Side-chain choices for a minibinder against a Devosia HPt domain

The target, an HPt domain-containing protein from an unclassified Devosia, presents a helical surface where oily side chains lie among charged and polar ones. The chemical problem for a binder is to shield the oily groups from water without stranding a charge or a hydrogen-bonding group that needs a partner. All structures and effects on binding described here are computed predictions, not laboratory measurements.

Target sequence: MDHLDQQSLGDPGLRDEVLRLYAQMSGVYLTRIEESTSIPLLLEHLHTLKSAAAGIGAWGVRDLARRAEDALRAGEPVNPEHIQDIAAAVADCQAFITELLSAEE

Starting binder, 83 residues: SRSKAQQRSIAETLHRIYDALAKRFAPPAFERHSEQARRDMKRTLAEAHAILKALPTAPDEEVDSKIDEIAGAFLAIYGKASQ

A model of the two together, with the target as the first chain:
Amino acid sequence: MDHLDQQSLGDPGLRDEVLRLYAQMSGVYLTRIEESTSIPLLLEHLHTLKSAAAGIGAWGVRDLARRAEDALRAGEPVNPEHIQDIAAAVADCQAFITELLSAEE
Amino acid sequence: SRSKAQQRSIAETLHRIYDALAKRFAPPAFERHSEQARRDMKRTLAEAHAILKALPTAPDEEVDSKIDEIAGAFLAIYGKASQ
Repeated sequence: MDHLDQQSLGDPGLRDEVLRLYAQMSGVYLTRIEESTSIPLLLEHLHTLKSAAAGIGAWGVRDLARRAEDALRAGEPVNPEHIQDIAAAVADCQAFITELLSAEE
Repeated sequence: SRSKAQQRSIAETLHRIYDALAKRFAPPAFERHSEQARRDMKRTLAEAHAILKALPTAPDEEVDSKIDEIAGAFLAIYGKASQ
């Protein structure tokens, strides 16, 4: 369970807008990761996803993106299964956000 | 890439997030973080806001990357400010 609801500034409206933004942007970042045609591009887009996930406390997504960065920097081949794991974590977090925001309506 | 409608929708969300973040970091309410962290967050917020205000005049091919830059900055500031 990510700690999404514990990173509020005491403003539930702000938290909700930030979570909604992350849900939108994480999909964009994931698509860029999946479409990357070079290691430098893939590293750039993994860094972007990692930073965004860290911003909302989505530690599962952040950790998977960091591990992919570390593996690529160590010269390991691109691993399609690792990209699939990142995609699943992104989707799980998006679903959690959707459920959280729906419960508050 | 995003459609024009999607770009507009995200930009509106970014304006709302900026307004909320700016209230949190305006004096005198901004006192729980180190001076360096406060200065860094205010600078990043101001820089991202300038890009956001310039979006209507940005070349079409640059709009998506600028949105990503602004969103990344606001998500990072939100995360640090919540600690």

Each step edits the best design so far and is judged against it.

Step 1. What does L21M do in the binder's first helix?

Result: It is predicted to be helpful and is carried forward. The old leucine only grazes target Leu9 and Leu14, whereas methionine settles against Leu14, perhaps because its unbranched chain reaches farther. Binder Ser9 and Ile10 also pick up target Gln24, and binder Thr13 meets target Arg20.

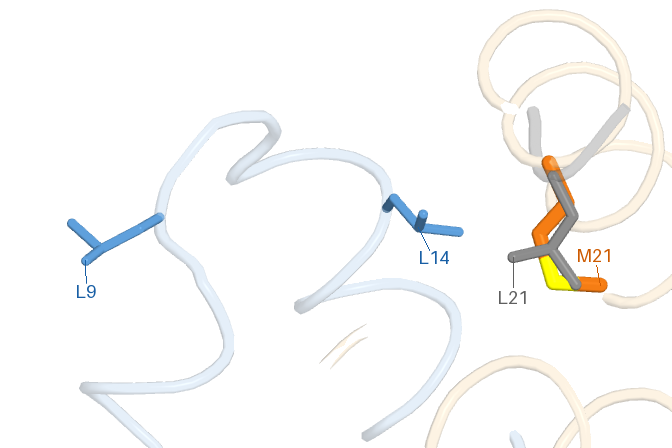
L21M beside target Leu9 and Leu14, with the old side chain gray, the new one orange and target residues blue. Dashes in these pictures mark polar contacts in a single prediction; a bond that most other predictions lack is treated as absent in the text.

Step 2. How does I17W/Y78G, spanning the first and third helices, fare?

Result: The pair is predicted to be very harmful and is dropped. Tryptophan keeps isoleucine's contact with target Val18 but trades Glu17 and Leu21 for Leu14. Glycine retains a backbone hydrogen bond to target Gln7 but loses tyrosine's packing against Gln7, Leu14, Arg15 and Val18. The binder shifts, and either the added bulk or the missing ring could be responsible.

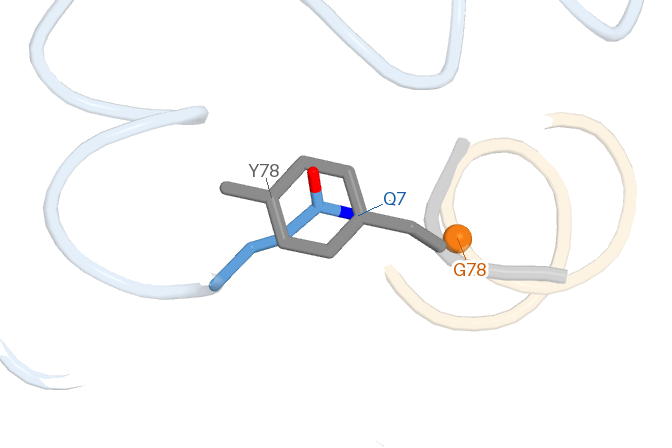
Y78G near target Gln7, with the old binder laid onto the new pose.

Step 3. What follows from L75R in the third helix?

Result: A very harmful effect is predicted, so leucine stays. It rests against target Leu21 and Ala52, while the arginine variant cannot be placed reliably on the target. Burying a charge on this nonpolar patch is the likely cost.

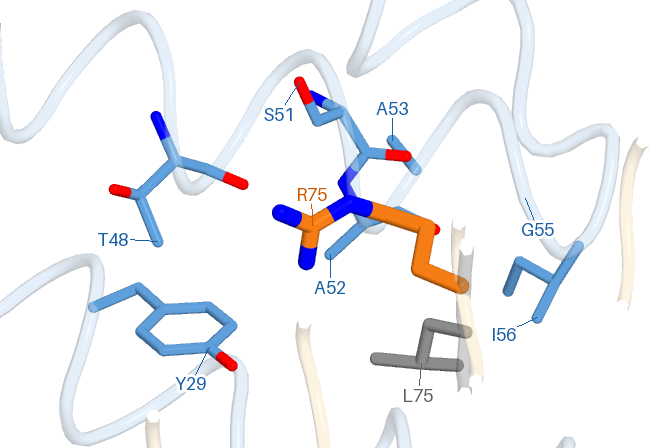
L75R laid onto the earlier pose, among target Tyr29, Thr48, Ser51, Ala52, Ala53, Gly55 and Ile56.

Step 4. What does I17V change in the first helix?

Result: This edit is predicted to be helpful and is kept. Valine, one carbon smaller, touches the same target residues: Glu17, Val18 and Leu21. Binder Phe74 gains target Leu21 and binder Tyr78 gains target Ile56, while binder Arg2 leaves target Met25. The smaller side chain may let the third helix sit closer.

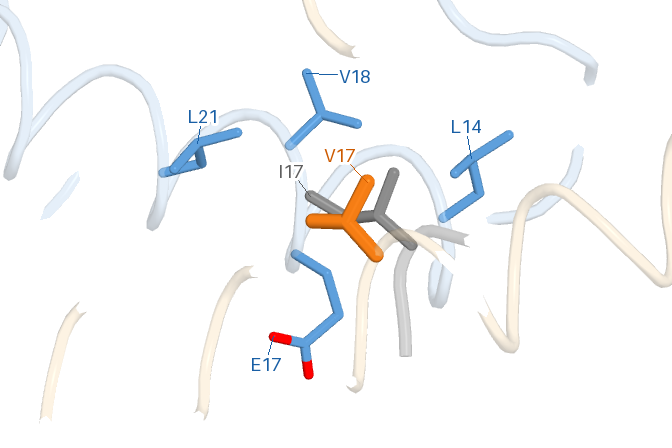
I17V with target Leu14, Glu17, Val18 and Leu21.

Step 5. How does the first helix take S9Q?

Result: The swap is predicted to be harmless, with no gain, so serine remains. Its hydrogen bond to target Gln24 gives way to a glancing contact, suggesting that this bond contributes little.

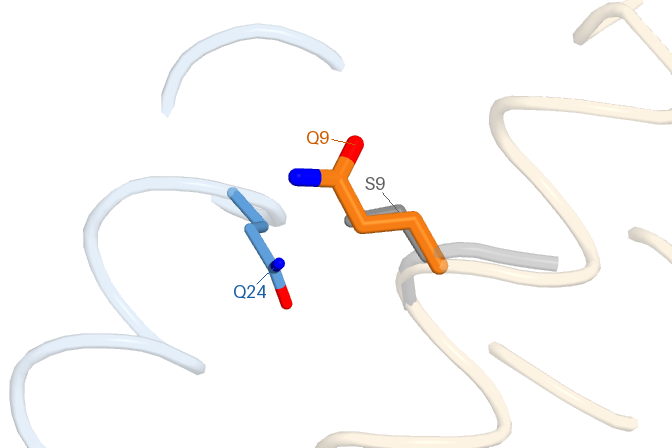
S9Q beside target Gln24.

Step 6. What happens with T13R, one turn along?

Result: It is predicted to be harmful and is set aside. Both side chains lie against target Arg20 and Leu21, but arginine exchanges threonine's hydrogen bond to target Gln24 for a salt bridge with Glu17. It also brings positive charge near target Arg20, and binder Phe74 loses target Leu21. These costs may outweigh the new bridge.

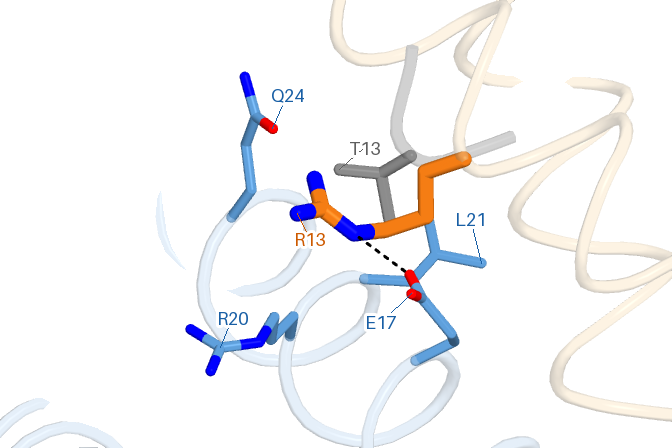
T13R with target Glu17, Arg20, Leu21 and Gln24.

Step 7. What comes of I10K/D68L, in the first and third helices?

Result: Together they are predicted to be very harmful, and neither is kept. Binder Ile10 covers target Gln24 and Met25, and binder Asp68 forms a salt bridge with target Arg32. The variant has no dependable bound arrangement. Charging a packing position and removing a charge partner are both plausible causes.

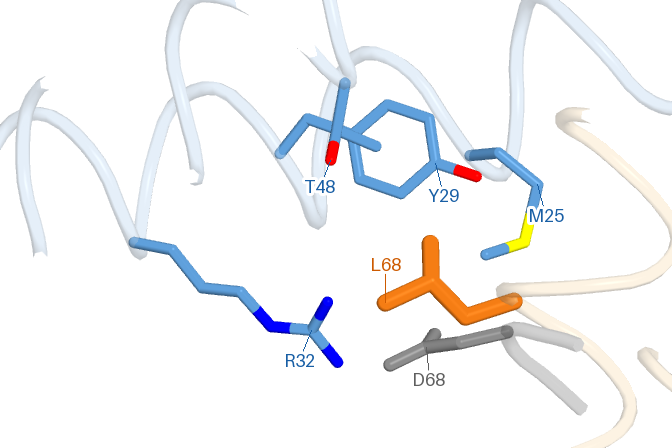
D68L laid onto the earlier pose, near target Met25, Tyr29, Arg32 and Thr48.

Step 8. How does R16P/Y78M fare in those same helices?

Result: The prediction is very harmful, and the pair is discarded. Binder Arg16 pairs with target Glu17, while binder Tyr78 packs broadly and hydrogen-bonds to the target backbone at Gln7 and Ser8. The variant's placement is uncertain. Proline may disrupt the helix, and methionine lacks tyrosine's ring and hydroxyl, but these effects cannot be separated.

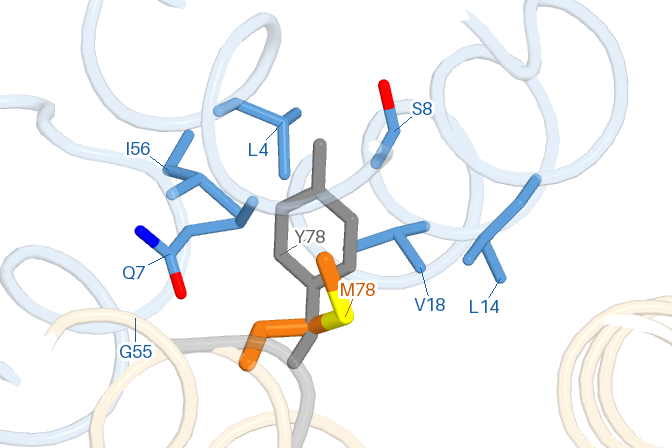
Y78M with target Leu4, Gln7, Ser8, Leu14, Val18, Gly55 and Ile56.

Step 9. What does R16G/D68N do?

Result: This combination is predicted to be harmful and is not adopted. The salt bridges to target Glu17 and Arg32 both disappear. Glycine scarcely reaches Glu17, and asparagine only brushes target Met25, Val28, Tyr29 and Arg32. Lost charge pairing could matter, as could glycine's tendency to loosen a helix.

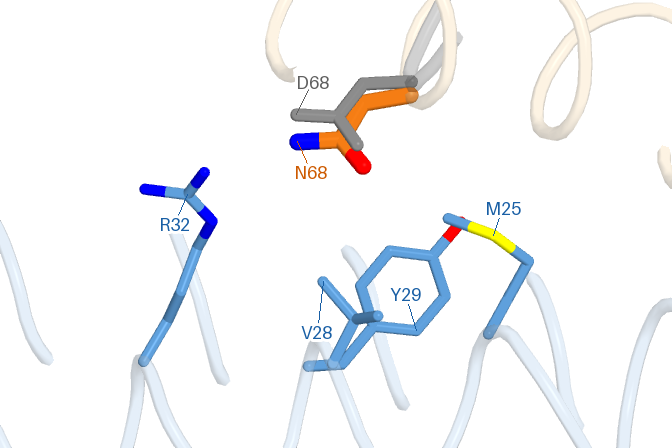
D68N with target Met25, Val28, Tyr29 and Arg32.

Step 10. What is the effect of F30I, in a binder loop?

Result: Predicted to be harmless but no better, it is left behind. Neither side chain holds a lasting contact with the target, which probably explains the indifference.

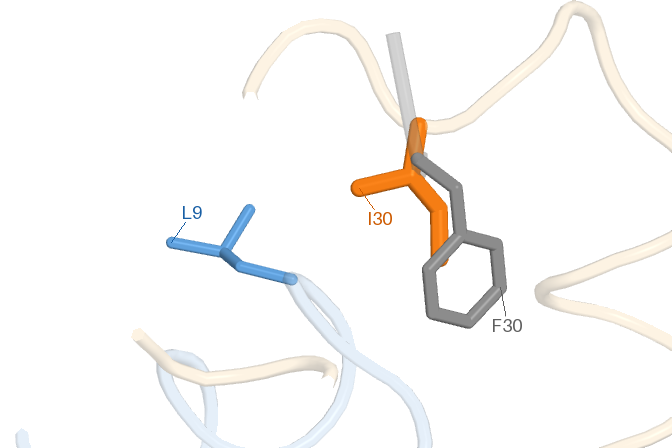
F30I with target Leu9.

Step 11. How does R16N fare in the first helix?

Result: The edit is predicted to be neutral, and arginine stays. Asparagine still lies against target Glu17, with a hydrogen bond replacing the salt bridge. Relief from repulsion by target Arg20 may offset both that exchange and the packing lost by binder Phe74 and Tyr78 on target Leu21 and Ile56.

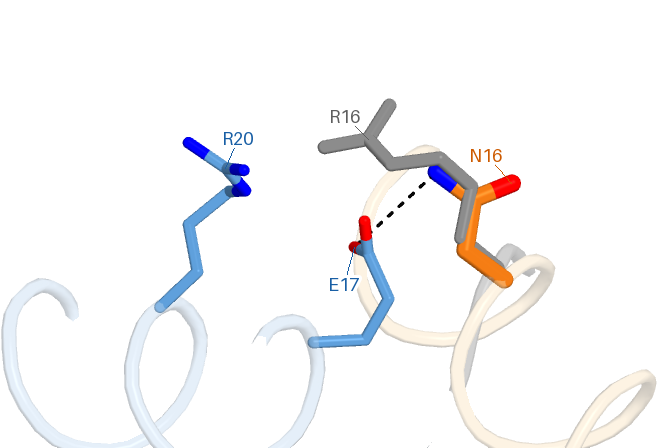
R16N with target Glu17 and Arg20.

Step 12. What happens when the first helix carries T13R/M21V?

Result: The two are predicted to be very harmful and are rejected. Binder Arg13 again bridges to target Glu17 while crowding the charge of Arg20, and valine loses methionine's contact with target Leu14. The setback exceeds that of T13R alone, suggesting that the short, branched valine adds a cost in this setting.

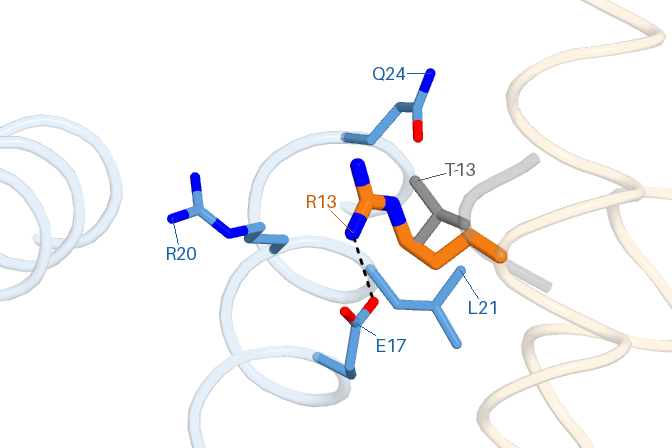
T13R beside target Glu17, Arg20, Leu21 and Gln24.

Step 13. What does R16K do?

Result: It is predicted to be harmless, and the best design so far stands. Lysine rests against target Glu17 without arginine's salt bridge or its close approach to target Arg20, and binder Tyr78 loses target Ile56. As with asparagine, the bridge appears dispensable.

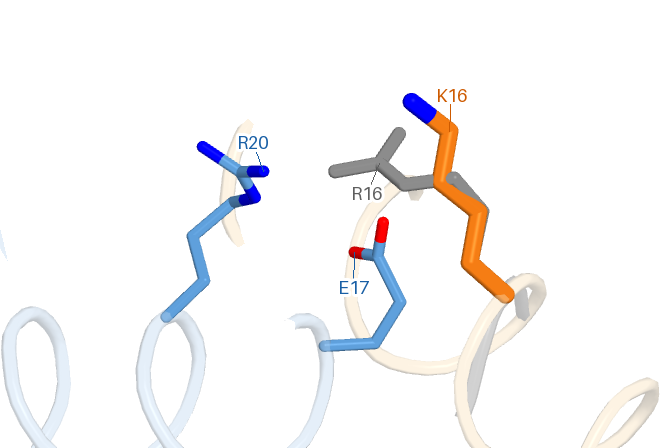
R16K with target Glu17 and Arg20.

Step 14. How does the binder respond to M21R/D68G?

Result: A very harmful outcome is predicted, so neither edit is retained. The edits replace the methionine on target Leu14 and the aspartate paired with target Arg32, and no trustworthy complex emerges. A charge beside leucine, a lost salt bridge or a glycine within the third helix could each contribute.

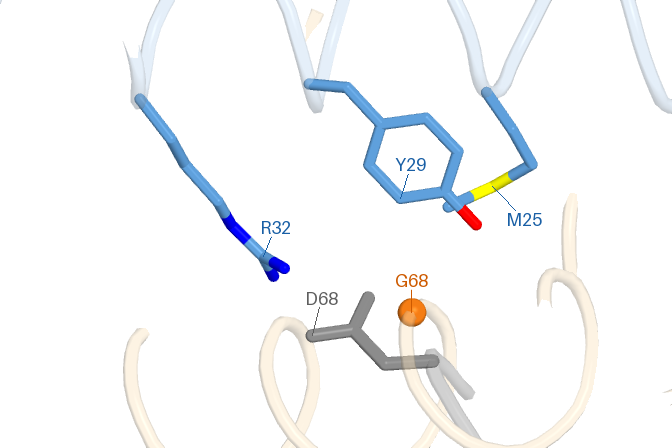
D68G with target Met25, Tyr29 and Arg32.

Step 15. What follows from Y78L in the third helix?

Result: This single edit is predicted to be very harmful, and tyrosine stays. Leucine touches target Val18 and Gly55 and makes a backbone hydrogen bond to Gln7, but gives up Leu14, Arg15, Ile56 and the bond to Ser8. Binder Ser9 and Thr13 also lose their bonds to target Gln24. New contacts elsewhere apparently cannot replace the broad aromatic ring.

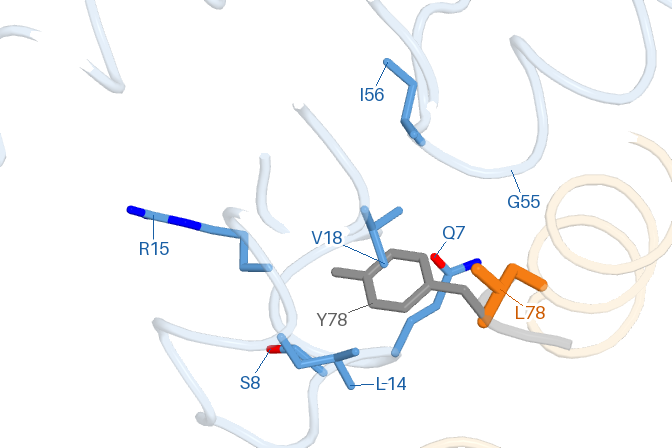
Y78L with target Gln7, Ser8, Leu14, Arg15, Val18, Gly55 and Ile56.

Step 16. What comes of R2L/L75F, in the N-terminal loop and third helix?

Result: The pair is predicted to be helpful and is carried forward. Binder Leu2 keeps the contact with target Val28 without placing a positive charge near Arg32. Binder Phe75 retains target Leu21 and Ala52 and adds Val18, Tyr22, Met25 and Ile56. Binder Gly79 gains a backbone hydrogen bond with target Gly55, though binder Ala71 leaves target Leu21. Fuller packing, reduced repulsion or both may explain the gain.

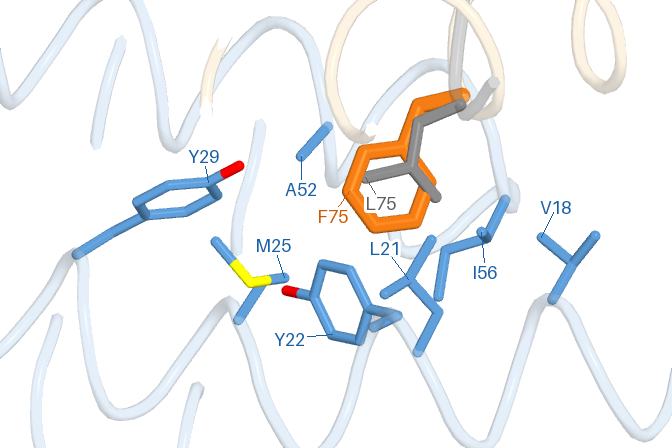
L75F with target Val18, Leu21, Tyr22, Met25, Tyr29, Ala52 and Ile56.

Step 17. What does R8K/A46K do in the first and second helices?

Result: It is predicted to be harmless, without benefit, and is not kept. Neither position touches the target consistently, before or after.

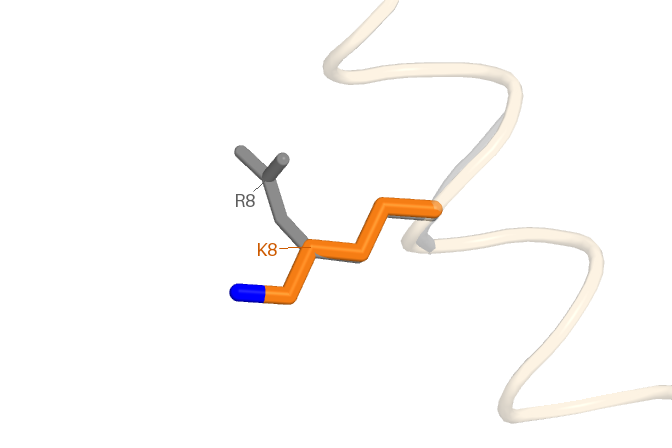
R8K, with no target residue close enough to draw.

The best design overall comes from step 16. It carries R2L/I17V/L21M/L75F and is predicted to bind far better than the start, with a confidently modelled interface.

Final binder: SLSKAQQRSIAETLHRVYDAMAKRFAPPAFERHSEQARRDMKRTLAEAHAILKALPTAPDEEVDSKIDEIAGAFFAIYGKASQ

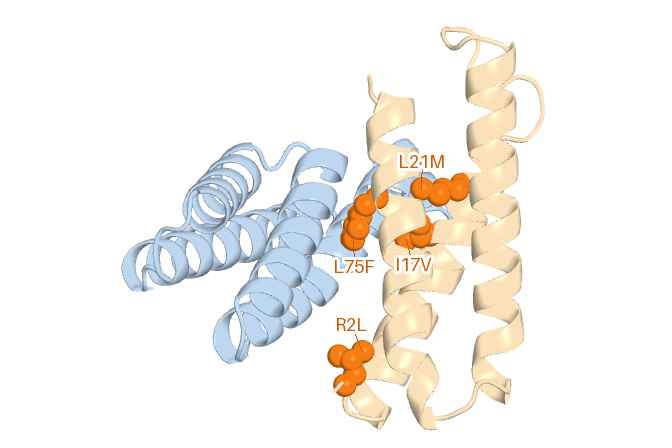
The final complex, with the target pale blue, the binder pale orange and side chains that differ from the start as orange spheres.

For this target, the predictions favor a nonpolar face built from the binder's first and third helices. On the third, they favor Tyr78 across target Leu14, Arg15, Val18 and Ile56, and a large hydrophobic residue at binder position 75, with phenylalanine doing best when accompanied by binder Leu2. On the first, they favor compact Val17 against target Val18 and Leu21, and flexible Met21 reaching target Leu14.

Around that core, the favored design keeps binder Thr13 by target Gln24, binder Ile10 on target Met25 and binder Asp68 opposite target Arg32, although the evidence for the last two comes only from paired edits. Binder position 16 accepts arginine, lysine or asparagine, and position 9 accepts serine or glutamine. The predictions argue against arginine at binder positions 75 and 13 and against losing the ring at 78, and, less certainly, against putting proline or glycine in place of helical contact residues.